User: How does this starting minibinder sit on its target, a MADF domain-containing protein from Cyphomyrmex costatus?

Target: MTKTVKSGGKQIENEYNEKLIAAVQERPPLYDCRLPLKSRNNLKKEALWKEVANIVQGDDDCDRVRKRWTQLRDSYVKARRKKRQYIPSGSAAAAADELKNTKFSFTWFNQLQFLDDVLQQVP

Starting design: SMSPEELRQEKIYLLNHEIYRMLNILYTIAKRMKSKEAQRTWEELMAEAKEVKRKNDLEGFERFYEKLKRILEYWEREYEKWKKEQANQ

Predicted structure:
Amino acid sequence: MTKTVKSGGKQIENEYNEKLIAAVQERPPLYDCRLPLKSRNNLKKEALWKEVANIVQGDDDCDRVRKRWTQLRDSYVKARRKKRQYIPSGSAAAAADELKNTKFSFTWFNQLQFLDDVLQQVP
Amino acid sequence: SMSPEELRQEKIYLLNHEIYRMLNILYTIAKRMKSKEAQRTWEELMAEAKEVKRKNDLEGFERFYEKLKRILEYWEREYEKWKKEQANQ
């Protein structure tokens, strides 16, 4: 017997996050601080967030999509920092990879790697 | 109007953006199909994408974009077959 249809909360949240990540990725001014300031002004960003809200939620509630994006981005930054801390040299990498997958798993890590270009911290 | 170097950098930016977009699509396909082959392919392509970016060579981005496009086209066809098989069950 297949599982019950009461999986809507998790499945809906996963679909929400997948749509949100894709929609933001397609709209670089929302995340790419390397772009010219005139392409990232508040009016243009507000219009882009409205597009994201319509795609993800079917409404104009920009605050909700922006808040969720901030949570995803912050979680990615934390996960990325922790994985970089535990990268060993040499042949120990396989064991370290297993540990990383167990302790530092962040569901959306792989889909958020496009952010690496704008999160580079060291000259 | 942009200088030749500015045009080159704009092309690299757009190619890099499209490369990551296609990599995310492939990743999603691999997860939905639970395909180990697609997952390994994605891992290898992601590593290659980082090397292409490090070299920052326009021809490198163009060659990798075309390679990735063909690989994604293959997996998109496999995903459509897989979805049809699921609908028939």

Expert: Every structure and binding outcome here is computed rather than measured. The binder's first helix makes most of the contacts, running from target Asp32 and Leu35 past Gln25 to Asn110 and Gln111. Its second helix lies against target Asn110, Gln113 and Asp117.

User: With that design as the current lead, the first round changes tyrosine 13 to alanine. This first-helix residue hydrogen-bonds to target Asp32 and rests against it and Leu35. What does that do to binding?

Expert: It greatly weakens predicted binding, and no reliable pose emerges. Alanine lacks both ring and hydroxyl, so the replacement probably removes an anchor.

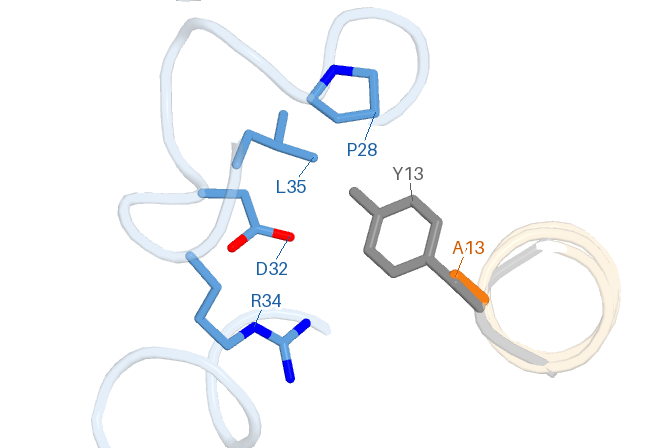
Tyrosine 13 to alanine, overlaid on the earlier pose near target Asp32 and Leu35, with the old side chain gray, the new orange and target residues blue. The close-ups each come from a single predicted structure, whose polar contacts are dashed; the text follows the consensus of the predictions, so the two can differ.

User: Second-helix Met46 leans on target Gln113. Does changing methionine 46 to tyrosine outperform the current lead?

Expert: No, it is predicted to underperform badly, with no dependable placement. A rigid ring may not fit where flexible methionine does.

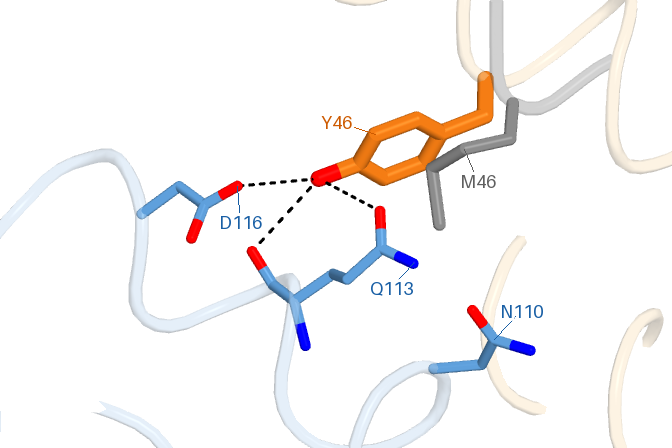
Methionine 46 to tyrosine, near target Asn110, Gln113 and Asp116.

User: First-helix Asn24 hydrogen-bonds to target Gln25 and the backbone of Gln111, and nestles against Gln111. Evaluate asparagine 24 to threonine: better, worse or equivalent?

Expert: A far worse predicted binder, whose position is uncertain. Shorter, branched threonine probably cannot reproduce the amide's hydrogen bonds.

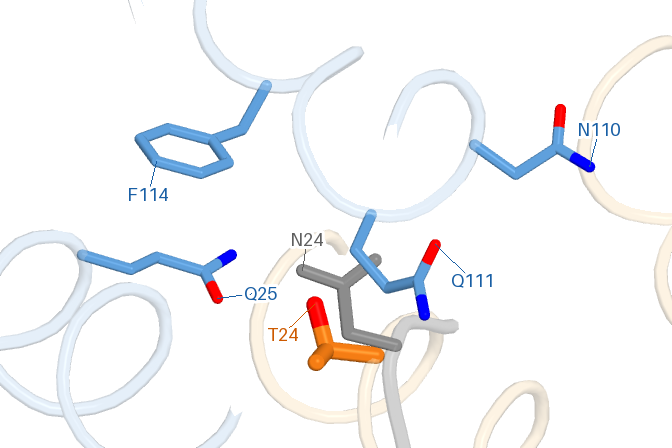
Asparagine 24 to threonine, overlaid on the earlier pose near target Gln25 and Gln111.

User: First-helix Tyr20 lies against target Gln113 and Phe114, and its backbone hydrogen-bonds to Gln25. Does tyrosine 20 to phenylalanine gain affinity?

Expert: No, predicted affinity falls sharply, leaving no trustworthy pose. That suggests the hydroxyl matters, although the contacts do not show why.

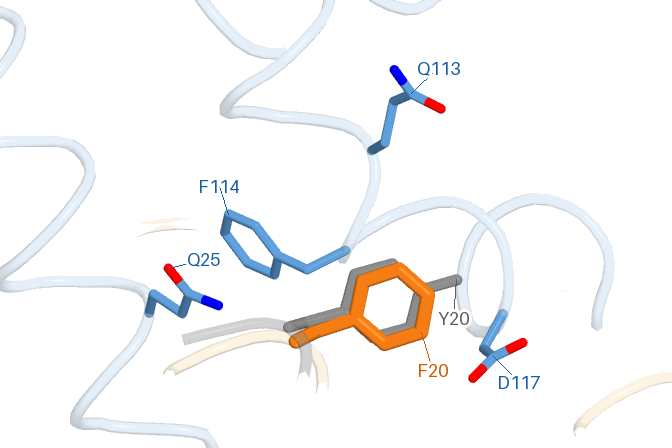
Tyrosine 20 to phenylalanine, near target Gln113 and Phe114.

User: First-helix Tyr27 touches target Asn110 and Gln111, hydrogen-bonding to Asn110. What's the verdict on tyrosine 27 to isoleucine?

Expert: Favourable: predicted binding improves, and this becomes the current lead. Ile27 sits against target Gln111. Binder Lys31 gains a hydrogen bond to the backbone of target Thr107, while binder Lys50 loses its bond to target Gln113. The smaller side chain may let the helix settle more comfortably.

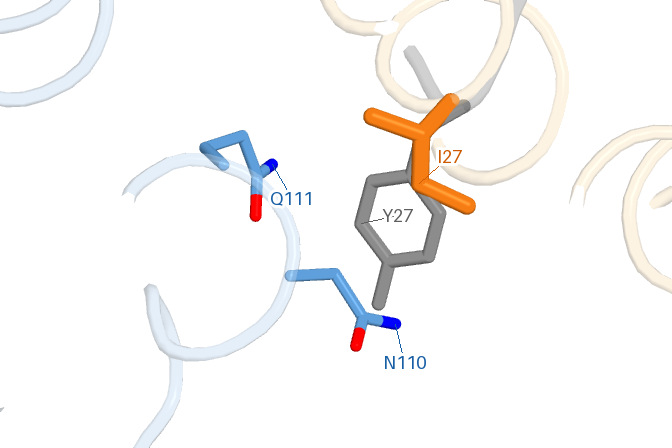
Tyrosine 27 to isoleucine, near target Asn110 and Gln111.

User: First-helix Arg21 rests on target Glu26. What does arginine 21 to leucine do?

Expert: It weakens modelled binding considerably. Leu21 touches target Gln25 and Glu26, but a hydrophobic group probably suits this acidic spot less than a positive charge does.

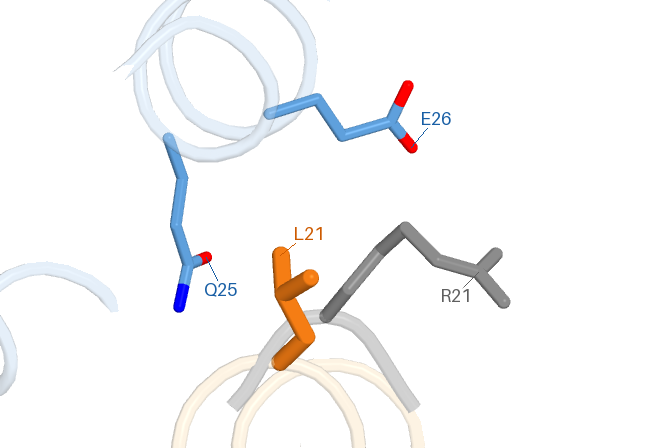
Arginine 21 to leucine, near target Gln25 and Glu26.

User: At that same contact with target Glu26, does arginine 21 to lysine beat the current lead?

Expert: No, predicted performance is on par, so arginine stays. Lys21 touches target Glu26 and forms a salt bridge with it, suggesting that either positive side chain serves.

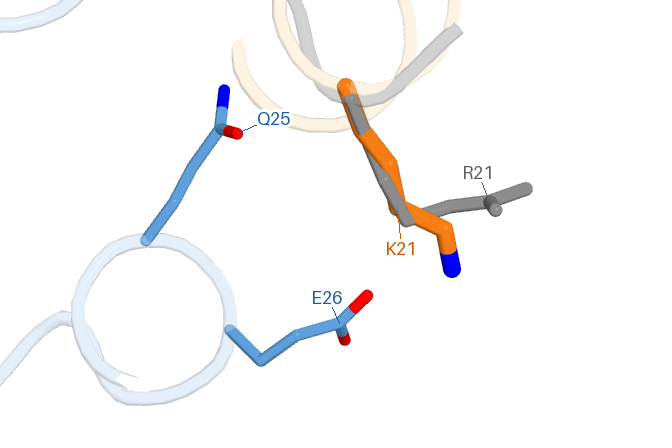
Arginine 21 to lysine, near target Gln25 and Glu26.

User: Second-helix Trp42 presses against target Asn110. Is tryptophan 42 to tyrosine better, worse or equivalent?

Expert: A better predicted binder, and it joins Ile27 in the current lead. Tyr42 keeps the contact with target Asn110 and hydrogen-bonds to Gln113. A smaller ring tipped with a hydroxyl may suit these amides better.

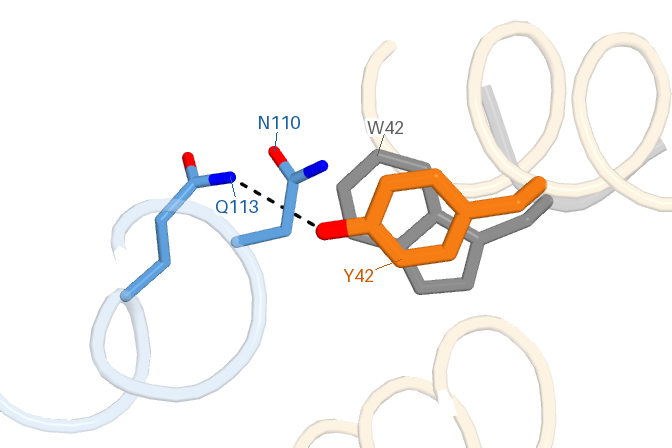
Tryptophan 42 to tyrosine, near target Asn110 and Gln113.

User: First-helix His17 now hydrogen-bonds to the side chain and backbone of target Gln25 and touches Pro28. Does histidine 17 to tryptophan raise affinity?

Expert: No, it reduces predicted affinity. The binder adopts a different pose, with Trp17 against target Arg68 and Gln71, hydrogen-bonding to Ser75 and the Gln71 backbone. The indole may be too bulky for the original site.

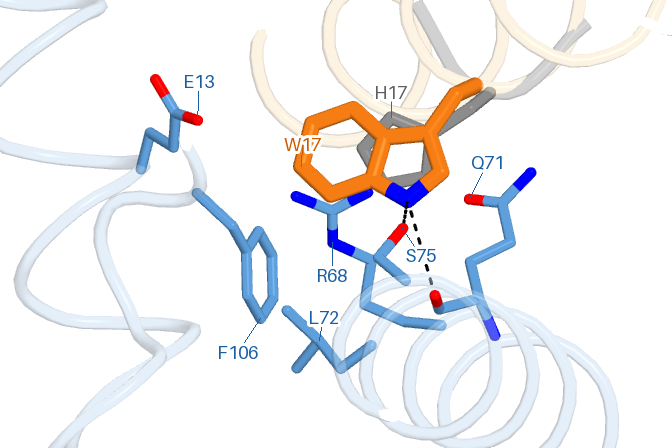
Histidine 17 to tryptophan, with the old binder overlaid on the new pose near target Arg68, Gln71 and Ser75.

User: Binder Met46 still leans on target Gln113. What's the verdict on methionine 46 to tyrosine in the current lead?

Expert: Unfavourable, with much weaker predicted binding. Tyr46 touches target Gln113 and hydrogen-bonds to Asp116, but binder Tyr20 loses its contact with target Gln113. The ring may disturb neighbouring packing, costing more than the new bond repays.

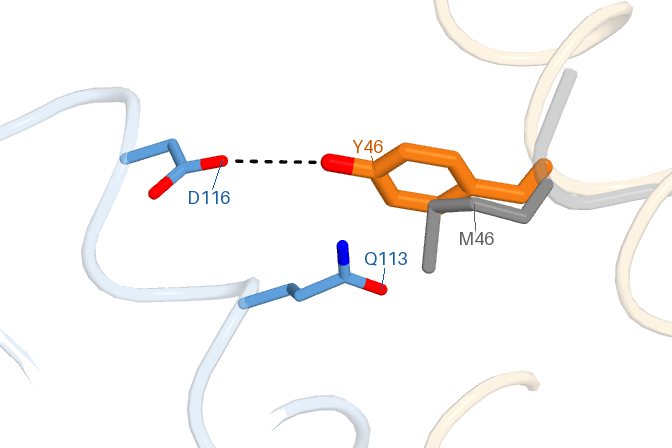
Methionine 46 to tyrosine, near target Gln113 and Asp116.

User: What does tyrosine 20 to arginine do, given that ring's place against target Gln113 and Phe114?

Expert: It greatly weakens computed binding. Arg20 retains target Phe114, forms a salt bridge with Asp117 and bonds through its own backbone to Gln25, but loses Gln113. The added charge pair apparently cannot substitute for tyrosine's fit.

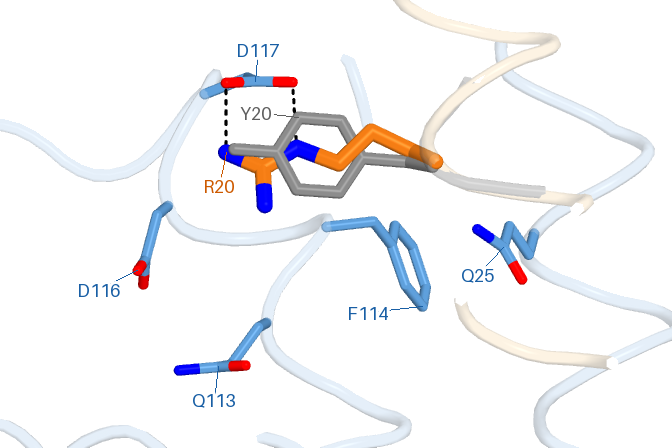
Tyrosine 20 to arginine, near target Gln113, Phe114 and Asp117.

User: Second-helix Lys53 lies against target Asp117 and forms a salt bridge with it. Does lysine 53 to asparagine outperform the current lead?

Expert: No, it is predicted to underperform. Asn53 hydrogen-bonds to target Asp117, and binder Lys50 gains a salt bridge with target Asp116. Together these seem insufficient to replace the original charge pair.

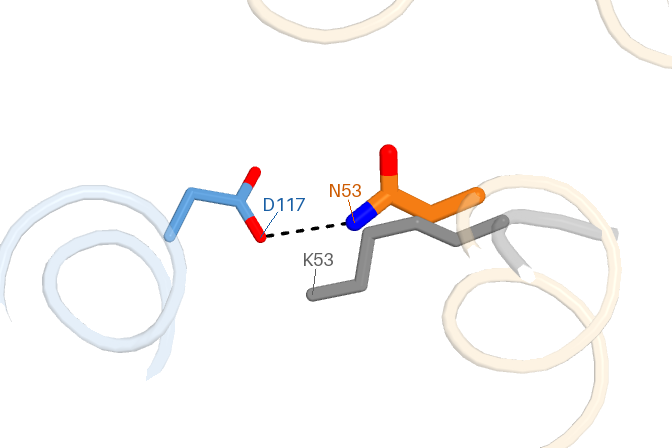
Lysine 53 to asparagine, near target Asp117.

User: Return to binder His17, which bonds to target Gln25 and touches Pro28. Evaluate histidine 17 to valine.

Expert: A better predicted binder, and it becomes the current lead. Val17 rests on target Pro28 and hydrogen-bonds through its own backbone to Gln25. Binder Tyr13 now reaches target Pro28, and binder Thr28 bonds to target Gln111, although binder Arg21 and Lys53 lose packing against target Gln25 and Asp117, respectively. Compact valine may allow a closer fit than histidine or tryptophan.

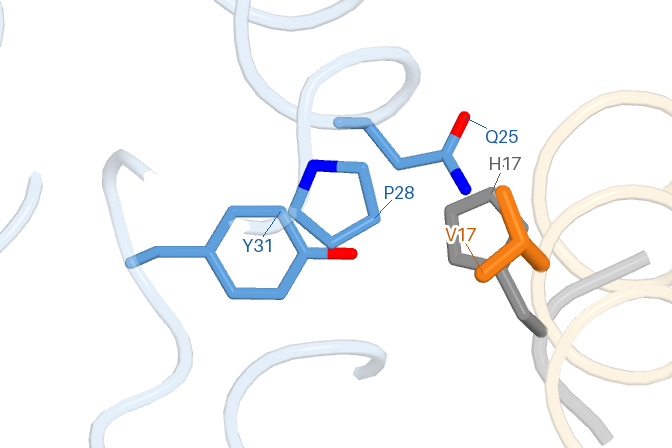
Histidine 17 to valine, near target Gln25, Pro28 and Tyr31.

User: Binder Asn24 touches target Gln111 and hydrogen-bonds to its backbone. Is asparagine 24 to tyrosine a gain-of-affinity replacement?

Expert: No, expected affinity drops steeply, and no convincing pose remains. Taken with the threonine round, this suggests that both the size and the amide of asparagine matter.

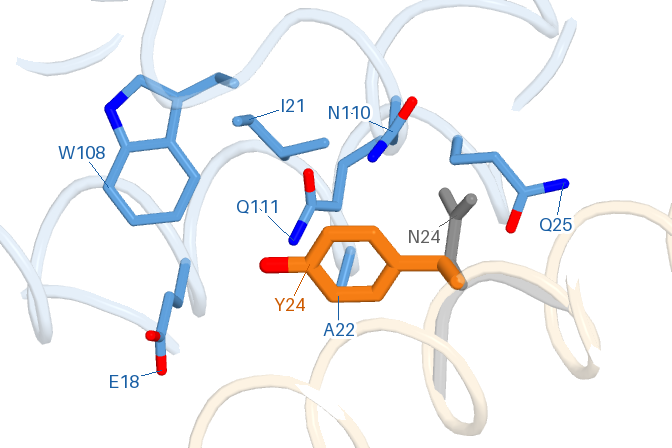
Asparagine 24 to tyrosine, overlaid on the earlier pose near target Gln25, Trp108 and Gln111.

User: Binder Arg21 still contacts target Glu26. What's the verdict on arginine 21 to aspartate?

Expert: Strongly unfavourable for predicted binding, with no reliable placement. Aspartate probably repels target Glu26, consistent with lysine being tolerated and leucine faring poorly.

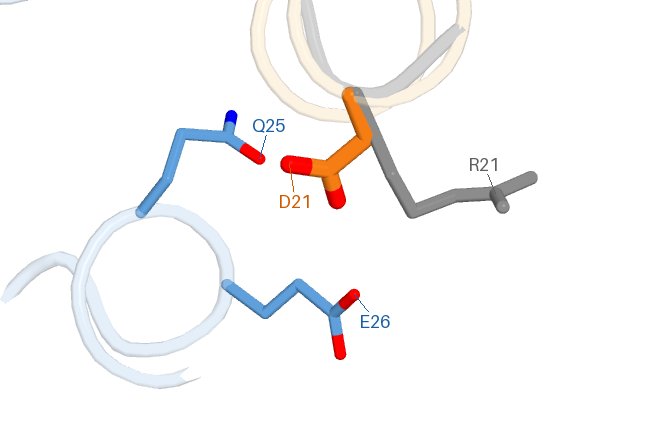
Arginine 21 to aspartate, overlaid on the earlier pose near target Gln25 and Glu26.

User: Binder Tyr20 still spans target Gln113 and Phe114. What does tyrosine 20 to serine do?

Expert: It weakens predicted binding severely. Ser20 makes only a hydrogen bond from its backbone to target Gln25. Binder Asn24 gains a bond to that same residue, but binder Val17 and Thr28 lose their hydrogen bonds to the target. Serine is probably too small to replace the ring.

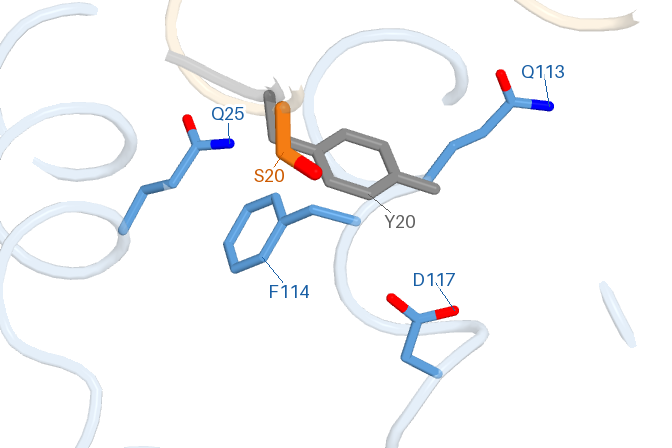
Tyrosine 20 to serine, near target Gln25, Gln113 and Phe114.

User: Second-helix Lys50 only grazes target Gln113. Does lysine 50 to asparagine outperform the current lead?

Expert: No, it is predicted to do far worse. The pose changes, and Asn50 has no lasting contact with the target. So faint an original contact does not explain the loss, though asparagine may destabilize the helix.

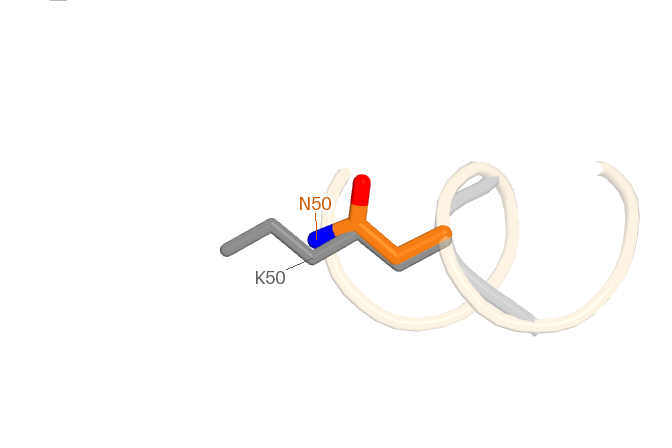
Lysine 50 to asparagine, with the old binder overlaid on the new pose and no target residue close enough to draw.

User: Which design is best overall?

Expert: The one combining tyrosine 27 to isoleucine, tryptophan 42 to tyrosine and histidine 17 to valine. It is predicted to bind far better than the start, with a confidently modelled interface.

Final design: SMSPEELRQEKIYLLNVEIYRMLNILITIAKRMKSKEAQRTYEELMAEAKEVKRKNDLEGFERFYEKLKRILEYWEREYEKWKKEQANQ

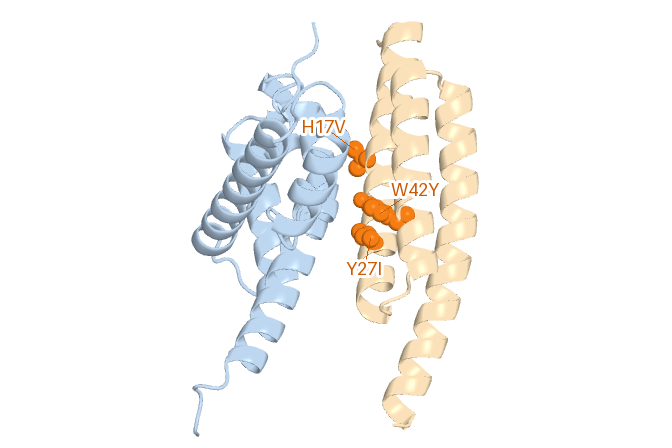
The final complex, with the target pale blue, the binder pale orange and side chains that differ from the start as orange spheres.

User: What does this target want from a binder?

Expert: On the binder's first helix, the predictions favour Tyr13 against target Pro28, Asp32 and Leu35, and Tyr20 against target Gln113 and Phe114. They also favour the amide of Asn24 at the backbone of target Gln111, and arginine or lysine at position 21 beside target Glu26. Compact hydrophobic side chains suit position 17, on target Pro28, and position 27, on target Asn110 and Gln111. Binder Asn16, Thr28 and Arg32 add polar links to target Asp117, Gln111 and Glu18, respectively, though no round tests them.

On the second helix, the predictions favour Tyr42 on target Asn110, flexible Met46 on target Gln113 and positive Lys53 paired with target Asp117. The hydrogen bond from Tyr42 is absent in the final model, so its advantage may lie in shape. Lys50 is worth keeping despite its sparse contact.

The predictions argue against bulky replacements at binder positions 17, 24 and 46, shortening the side chains at 13 or 24, and removing the positive charge at 21 or 53. At position 20, even phenylalanine is a poor predicted substitute for tyrosine.